Side-chain changes in a minibinder against a VACUOLELESS GAMETOPHYTES-like protein

The target is the VACUOLELESS GAMETOPHYTES-like protein of Prosopis cineraria, or possibly one domain of it: MGSDFEETMNHPCHLQHPIILKSEGAPFQCSGCKELGFGPRYQCHETDCPFVLHYHCATVRPTDRPRIHLFMGNRRFDFLWEPPGGPNRRYCDACGQDVRGFLYQDQYSKHNFDLHPCCMNLKRTISDPNGTVELNLKDKVPSKCVKCKRKGLNNVQSKEAFRGWSYVSSCGNYCYHVYCVKTLILEN

The starting design is a 66-residue minibinder: MAKKVDNKDIDKLYDQIKEIKKENPKISLSEARKKIFKLNPDYDKSDLNVIIGAIFSDPELLDLLL

Predicted starting complex, target first:
Amino acid sequence: MGSDFEETMNHPCHLQHPIILKSEGAPFQCSGCKELGFGPRYQCHETDCPFVLHYHCATVRPTDRPRIHLFMGNRRFDFLWEPPGGPNRRYCDACGQDVRGFLYQDQYSKHNFDLHPCCMNLKRTISDPNGTVELNLKDKVPSKCVKCKRKGLNNVQSKEAFRGWSYVSSCGNYCYHVYCVKTLILEN
Amino acid sequence: MAKKVDNKDIDKLYDQIKEIKKENPKISLSEARKKIFKLNPDYDKSDLNVIIGAIFSDPELLDLLL
């Protein structure tokens, strides 16, 4: 009984139908942030309706208090339904990929930061695929990425090497761009 | 022309891949992609590739993408 009310919501971006919490299932493309999701989601069950949101995209609002990312010091991030500036593309500062919908944005500091919701929620520590090496999230790329063999990622809008965030082993010998970790998982 | 893969299409792809694996449990990702392309000729191959990779990935590794 108590969990039933959290299992269904009326989301401002999909007022046509309620969306229902589904804790697992096939991969999906989030209708909010436009990034793939794999775990908990809110899904519309109306016939032929493809609307699905990540749990973490569905449960936040632009009217919420700014979120503080402890990893990024005192930076405060507003949640937005879409990037400001219309058709101009913005890039996630963690992974370097386009921001195509919902995002977290820091406009309070001298240099703006944009983050995908998935990147805002990146785990501080993960294991490599074999489970033998612990990797820690860093807001820089201290050495060449094991996957792409470069420190920088080439961003479509920038000729300068974009570095972004990385996962680095405690010894420093293994470094992966956040983008490259995601790509590795999807390519394998 | 080429259709983009949406969430209903992903459900169908998931079922197709389960069927393919049932018939050939040792099938490689590369061979599975070829079969899926033949089954879904109207769809954008880049979209299909990404989704097939996601379905073939280890569920524990997929948690890293959340």
């Amino acid at each position: 009984m108590g969990s039933d009310f959290e299992e269904t919501m009326n989301h401002p971006c999909h007022l046509q139908h309620p969306i229902i919490l589904k804790s697992e299932g096939a991969p999906f493309q989030c209708s909010g942030c436009k990034e793939l999701g794999f775990g908990p989601r809110y899904q519309c069950h109306e016939t032929d309706c493809p609307f699905v949101l990540h749990y973490h995209c569905a449960t936040v609002r632009p009217t919420d208090r700014p979120r503080i990312h402890l990893f990024m010091g005192n930076r405060r991030f507003d949640f937005l339904w879409e990037p400001p500036g219309g058709p101009n593309r913005r890039y996630c500062d963690a992974c370097g990929q386009d921001v195509r919908g919902f995002l977290y944005q820091d406009q309070y500091s001298k240099h703006n930061f944009d983050l995908h919701p998935c990147c805002m929620n990146l785990k501080r520590t993960i294991s490599d695929p074999n489970g033998t090496v612990e990797l820690n999230l860093k807001d820089k790329v201290p050495s060449k990425c094991v996957k792409c063999k470069r420190k920088g990622l080439n961003n479509v809008q920038s000729k300068e090497a974009f570095r972004g965030w990385s996962y680095v082993s405690s010894c420093g010998n293994y470094c992966y761009h956040v983008y490259c970790v995601k790509t590795l998982i999807l390519e394998n | 022309m080429a259709k983009k893969v949406d969430n209903k299409d992903i459900d169908k792809l998931y079922d197709q891949i389960k069927e393919i694996k049932k018939e050939n449990p040792k099938i490689s990702l590369s061979e599975a992609r070829k079969k899926i392309f033949k089954l879904n000729p109207d769809y954008d191959k880049s979209d299909l590739n990404v989704i097939i990779g996601a379905i073939f990935s280890d569920p524990e590794l997929l948690d890293l993408l959340l």

All structures and binding effects described here are computed predictions, not experimental measurements.

The first variant carries L62→F in the binder's fourth helix. The starting design cannot be placed reliably on the target, so L62 has no assignable partners. The substitution is predicted to leave binding about the same, and the starting design remains the current lead. The variant has no settled position either, which suggests that a ring here is not enough to anchor it.

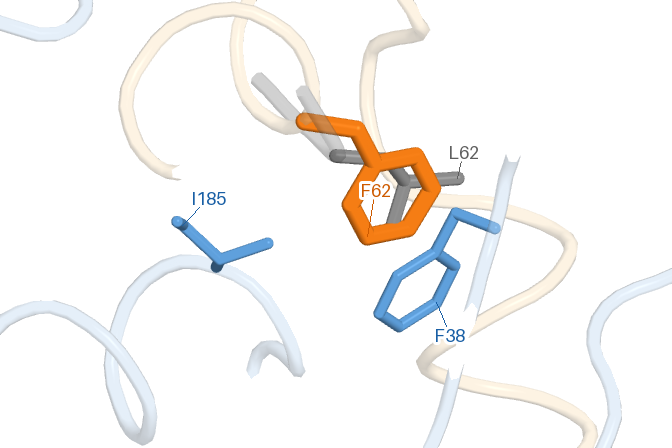
L62→F beside target F38 and I185, with the old side chain in gray, the new one in orange and target residues in blue. Dashes in these pictures mark polar contacts in a single prediction; the description keeps to bonds found in a majority of the models.

L61→Q/L65→F changes two other leucines in that helix, again without defined contacts to start from. The calculation strongly favors the pair, which becomes the current lead. The binder now has a defined placement. Its Q61 hydrogen-bonds to the backbone of target D128 and P129 and lies against P129 and I185. Binder F65 settles among target L36, F38, K182, I185 and L186, while its backbone hydrogen-bonds to target H54. The ring plausibly fills a hydrophobic hollow while the amide sets the helix's position, though this variant cannot separate their contributions.

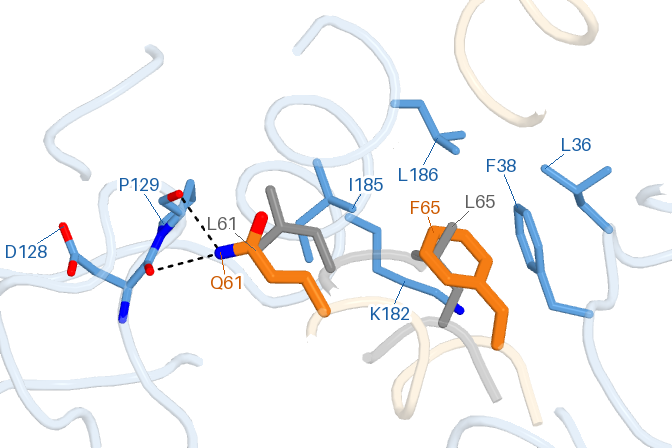
L61→Q/L65→F with target L36, F38, D128, P129, K182, I185 and L186.

L66→Q replaces the binder's C-terminal leucine, which rests on target F38. Predicted affinity hardly moves, and the substitution is not kept. The glutamine only grazes target F38, G39, P40, H54, C118 and N121, while binder F65 gains a main-chain hydrogen bond to the F38 backbone. That gain may offset the lost hydrophobic contact.

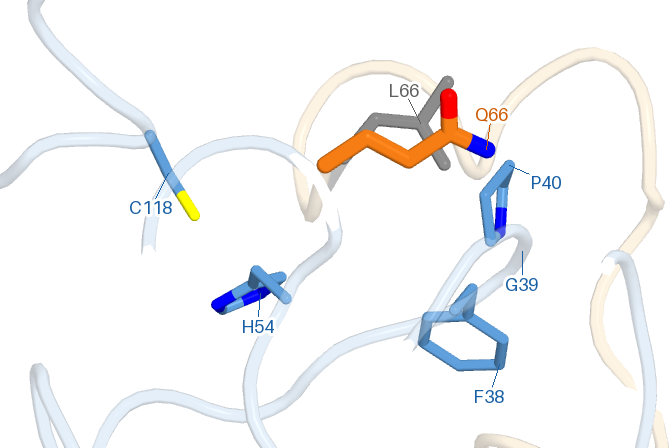
L66→Q with target F38, G39, P40, H54 and C118.

In the third helix, A54→M lengthens a side chain that touches target P27 and F38. This is predicted to improve binding, and the variant becomes the current lead. The methionine keeps P27 and exchanges F38 for target L36 and L186. Binder F65 picks up target G37 and the backbone bond to F38, although some contacts elsewhere go, including the bond from binder Q61 to target P129. A long, flexible, nonpolar side chain probably reaches hydrophobic surface that alanine cannot.

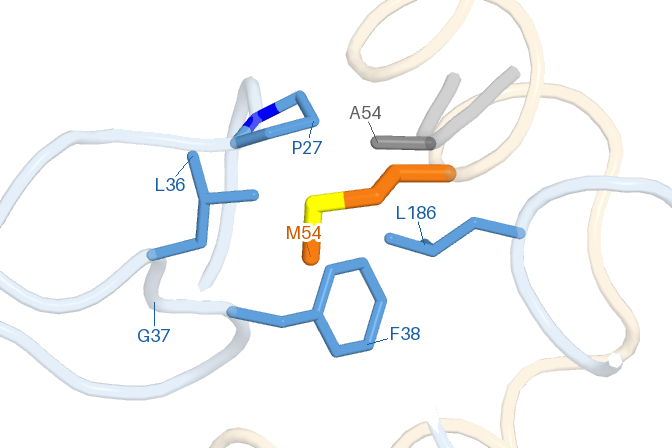
A54→M with target P27, L36, G37, F38 and L186.

F65→L restores the original leucine where the phenylalanine contacts target L36, G37, K182 and L186 and makes backbone hydrogen bonds to F38 and H54. The reversion is expected to reduce affinity sharply, so F65 stays. The leucine lies against target V181, K182 and I185, with neither hydrogen bond, and binder Y14 loses target G25. Because Q61 is still present, this variant isolates the value of the phenylalanine, whose broad ring seems to seat the binder between the target's L36 strand and K182 helix.

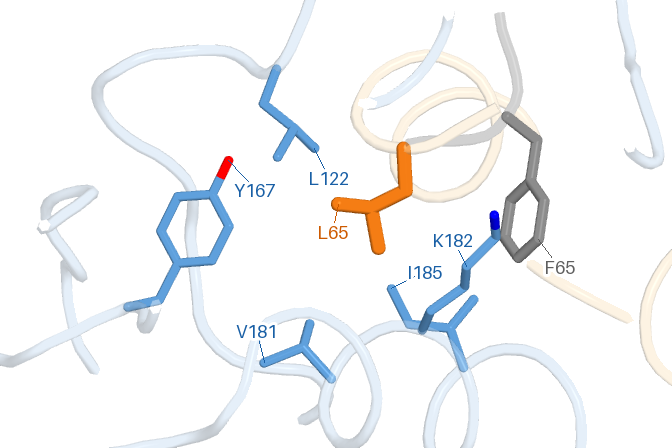
F65→L, with the old binder laid onto the new pose, beside target L122, Y167, V181, K182 and I185.

L29→N puts a polar amide in the second helix, where leucine leans on target N188. It is heavily disfavored by the calculation and is dropped. Asparagine scarcely reaches N188, and although binder R33 gains a hydrogen bond to that residue's backbone, binder D63 and L64 lose their packing against target K123 and K182, respectively. Such distant changes suggest that L29 also helps hold the binder's helices in position.

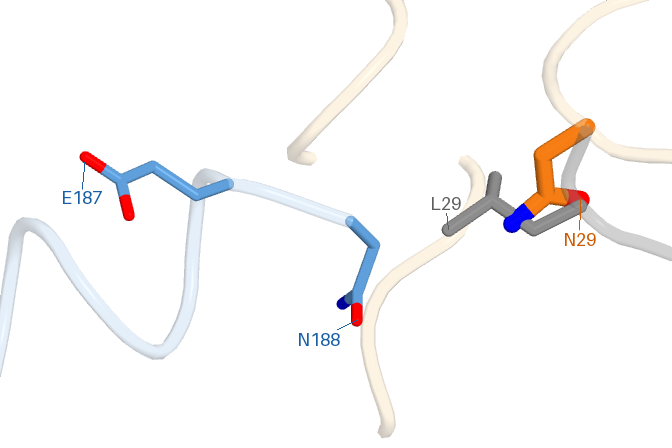
L29→N with target E187 and N188.

L66→Q now returns in the design containing M54, where the leucine only brushes target F38, G39, P40, H54 and C118. Here it is expected to enhance affinity, and it joins the current lead. The glutamine's own contacts remain slight, but binder N7 regains target V52 and binder Q61 recovers its bond to target P129. With the leucine no longer well packed, a polar terminus may cost less than it did before.

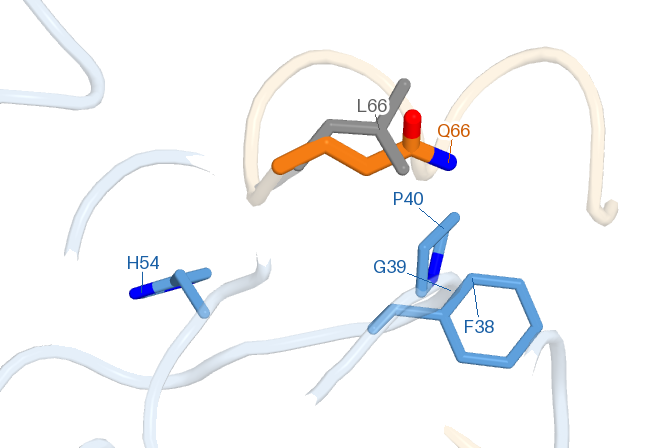
L66→Q with target F38, G39, P40 and H54.

L13→I alters a first-helix residue that has no persistent contact with the target. The calculation favors it, and it is carried forward. Isoleucine makes no lasting contact either, so the interface does not explain the gain; an effect on the binder's internal packing is possible.

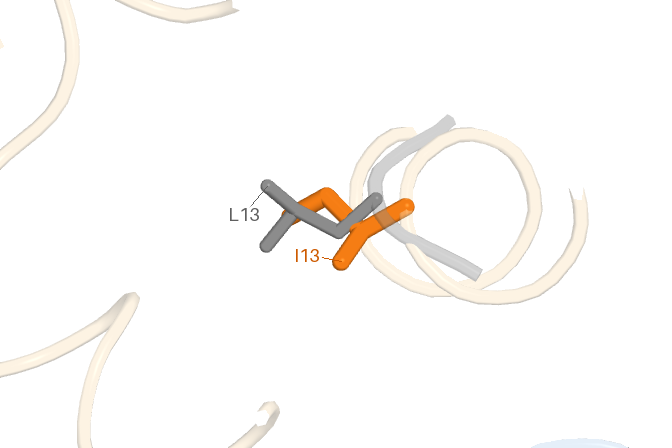
L13→I, with no target residue near enough to be drawn.

Back in the third helix, I55→W enlarges a side chain that sits against target P27. The substitution is predicted to impair binding severely, and the current lead stands. Tryptophan finds no stable partner on the target, and new contacts from binder V50 to target L186 and from binder M54 to target F38 do not compensate. The indole is probably too bulky for the space beside the proline.

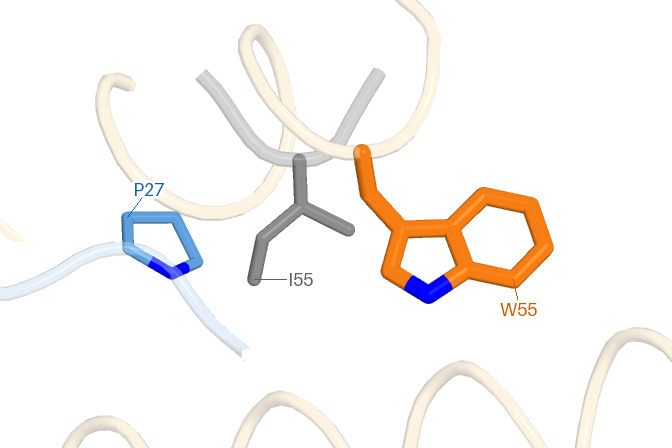
L-shaped or not, the figure shows I55→W with target P27.

L62→R introduces a charge where the binder's leucine touches target F38. Binding is expected to be essentially unchanged, and leucine is retained. Arginine keeps the F38 contact, presumably through the aliphatic part of its side chain. Binder M54 also reaches F38, while binder S57 loses its hydrogen bond to the backbone of target I185.

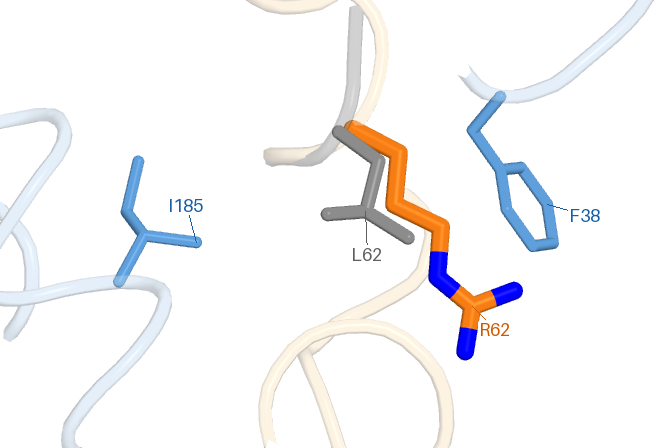
L62→R with target F38 and I185.

N7→W replaces a first-helix asparagine that nestles against target F28, P50 and V52 and hydrogen-bonds to the backbone of Q29 and P50. A large loss of affinity is predicted, and the variant is set aside. Tryptophan touches target P27, F28 and Q29 but makes neither bond, and binder K8 and I10 lose target D48 and F28, respectively. This site appears to need a compact polar group that can pair with exposed backbone.

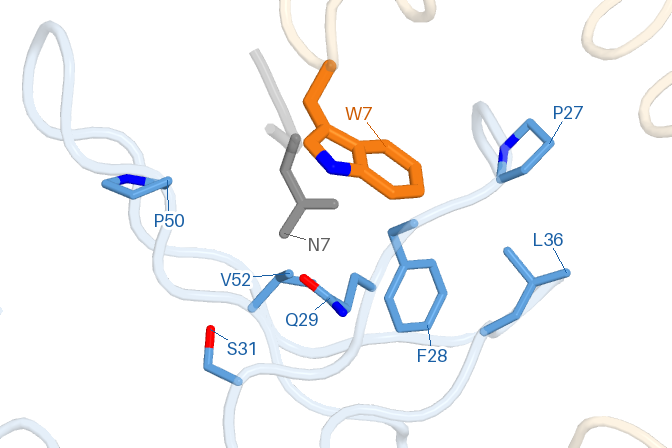
N7→W with target P27, F28, Q29, S31, L36, P50 and V52.

L62→Y places an aromatic ring at the leucine that meets target F38. The calculation strongly disfavors it, leaving the current lead as it is. Tyrosine still touches F38, and binder Q66 gains a backbone bond to target N121, but the bonds from binder Q61 to target P129 and from binder F65 to target F38 disappear. A rigid ring may displace the helix where flexible arginine can adapt. The earlier phenylalanine says little on this point, since that design had no defined interface to disturb.

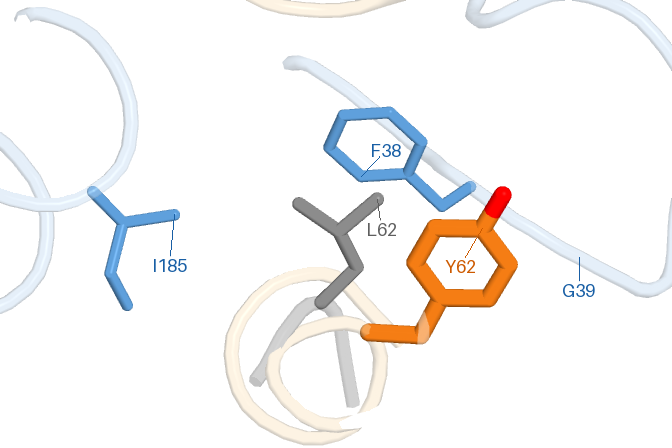
L62→Y with target F38, G39 and I185.

L64→M changes a fourth-helix leucine lodged among target I126, Y167, K182 and I185. The calculation has no clear preference, so L64 stays. Methionine holds K182 and I185 and trades the other two for target L122 and V181, apparently an even exchange within one hydrophobic patch.

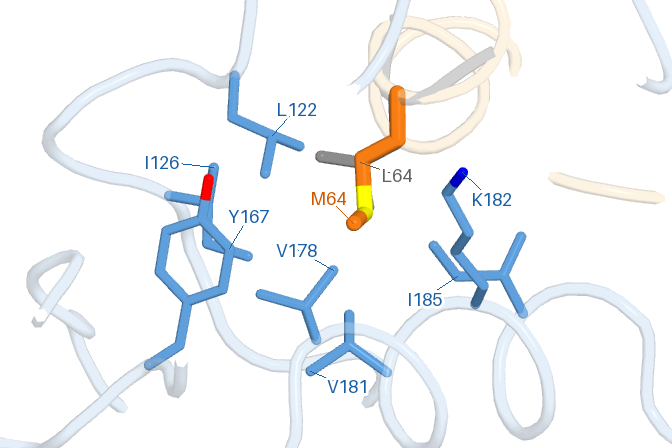
L64→M with target L122, I126, Y167, V178, V181, K182 and I185.

L64→Q offers an amide to the same patch of target I126, Y167, K182 and I185. This is predicted to impair binding and is not adopted. Of those partners glutamine keeps only I126, adding a hydrogen bond to the backbone of target S127. Since the similarly sized methionine is tolerated, polarity is the likely problem, with the new bond failing to repay the lost burial.

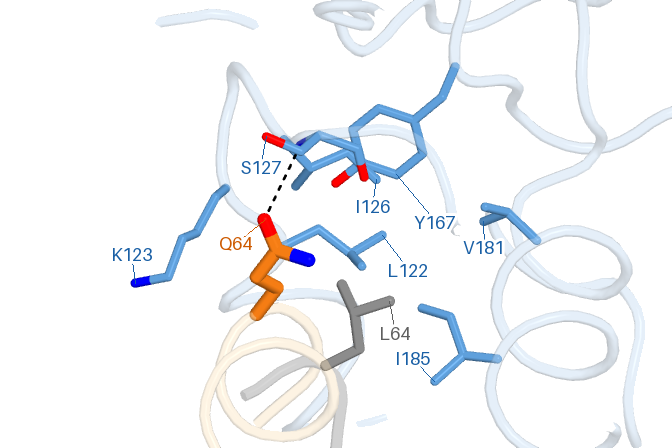
L64→Q with target L122, K123, I126, S127, Y167, V181 and I185.

F56→H/P59→M alters two residues at the margin of the interface: F56 in the third helix skims target N188, and P59 in the fourth skims target F38. Together they are expected to reduce affinity greatly, and neither is kept. The binder can no longer be placed with confidence. F56 may support the core and P59 may shape the start of its helix, but the loss cannot be assigned to either alone.

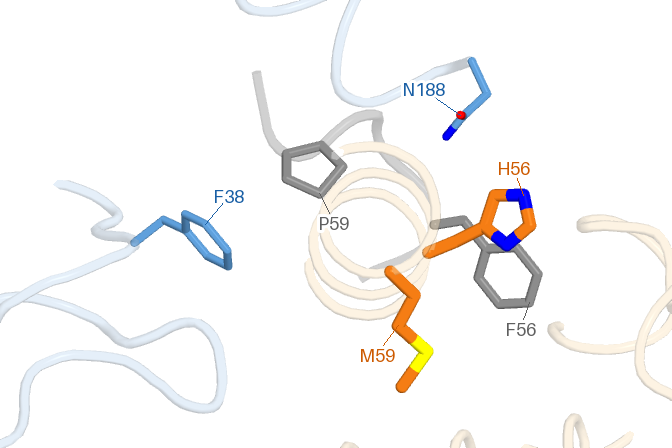
F56→H/P59→M, with the variant laid onto the earlier design's pose, beside target F38 and N188.

The best design overall carries L13→I/A54→M/L61→Q/L65→F/L66→Q and is predicted to bind far better than the start: MAKKVDNKDIDKIYDQIKEIKKENPKISLSEARKKIFKLNPDYDKSDLNVIIGMIFSDPEQLDLFQ

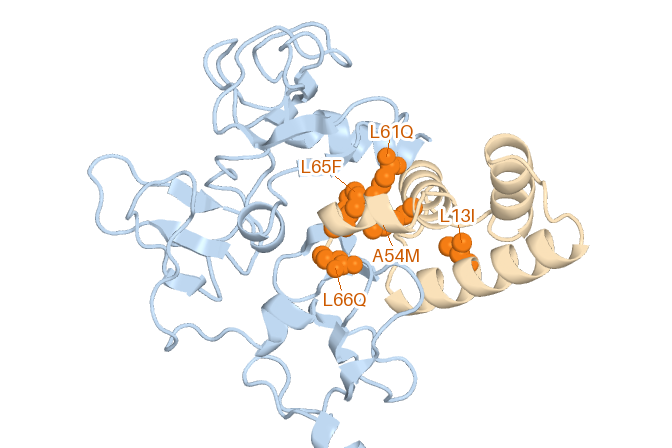
The whole final complex, with the target in pale blue, the binder in pale orange and side chains that differ from the start as orange spheres.

Against this target, the predictions favor a hydrophobic center bordered by hydrogen bonds to the target's backbone. The binder's fourth helix carries much of the interface. Phenylalanine is strongly preferred to leucine at position 65, against target L36, G37, K182 and L186, and position 64 suits leucine or methionine beside target K182 and I185. Binder Q61 bonds to the backbone of target D128 and P129, though it is never tested alone, and binder D63 forms a salt bridge with target K123. In the third helix, the calculation favors methionine at 54 to span target P27, L36 and L186, with a compact isoleucine at 55. In the first, it favors a small amide at 7 for the backbone of target Q29 and P50. Isoleucine at 13 and, once M54 is present, glutamine at 66 bring predicted gains with little or no direct contact.

The predictions argue against tryptophan at binder positions 7 and 55, tyrosine at 62, polar amides in place of L29 or L64, and the combined F56→H/P59→M change. Even residues that hardly meet the target deserve caution, because they may maintain the shape on which the interface depends.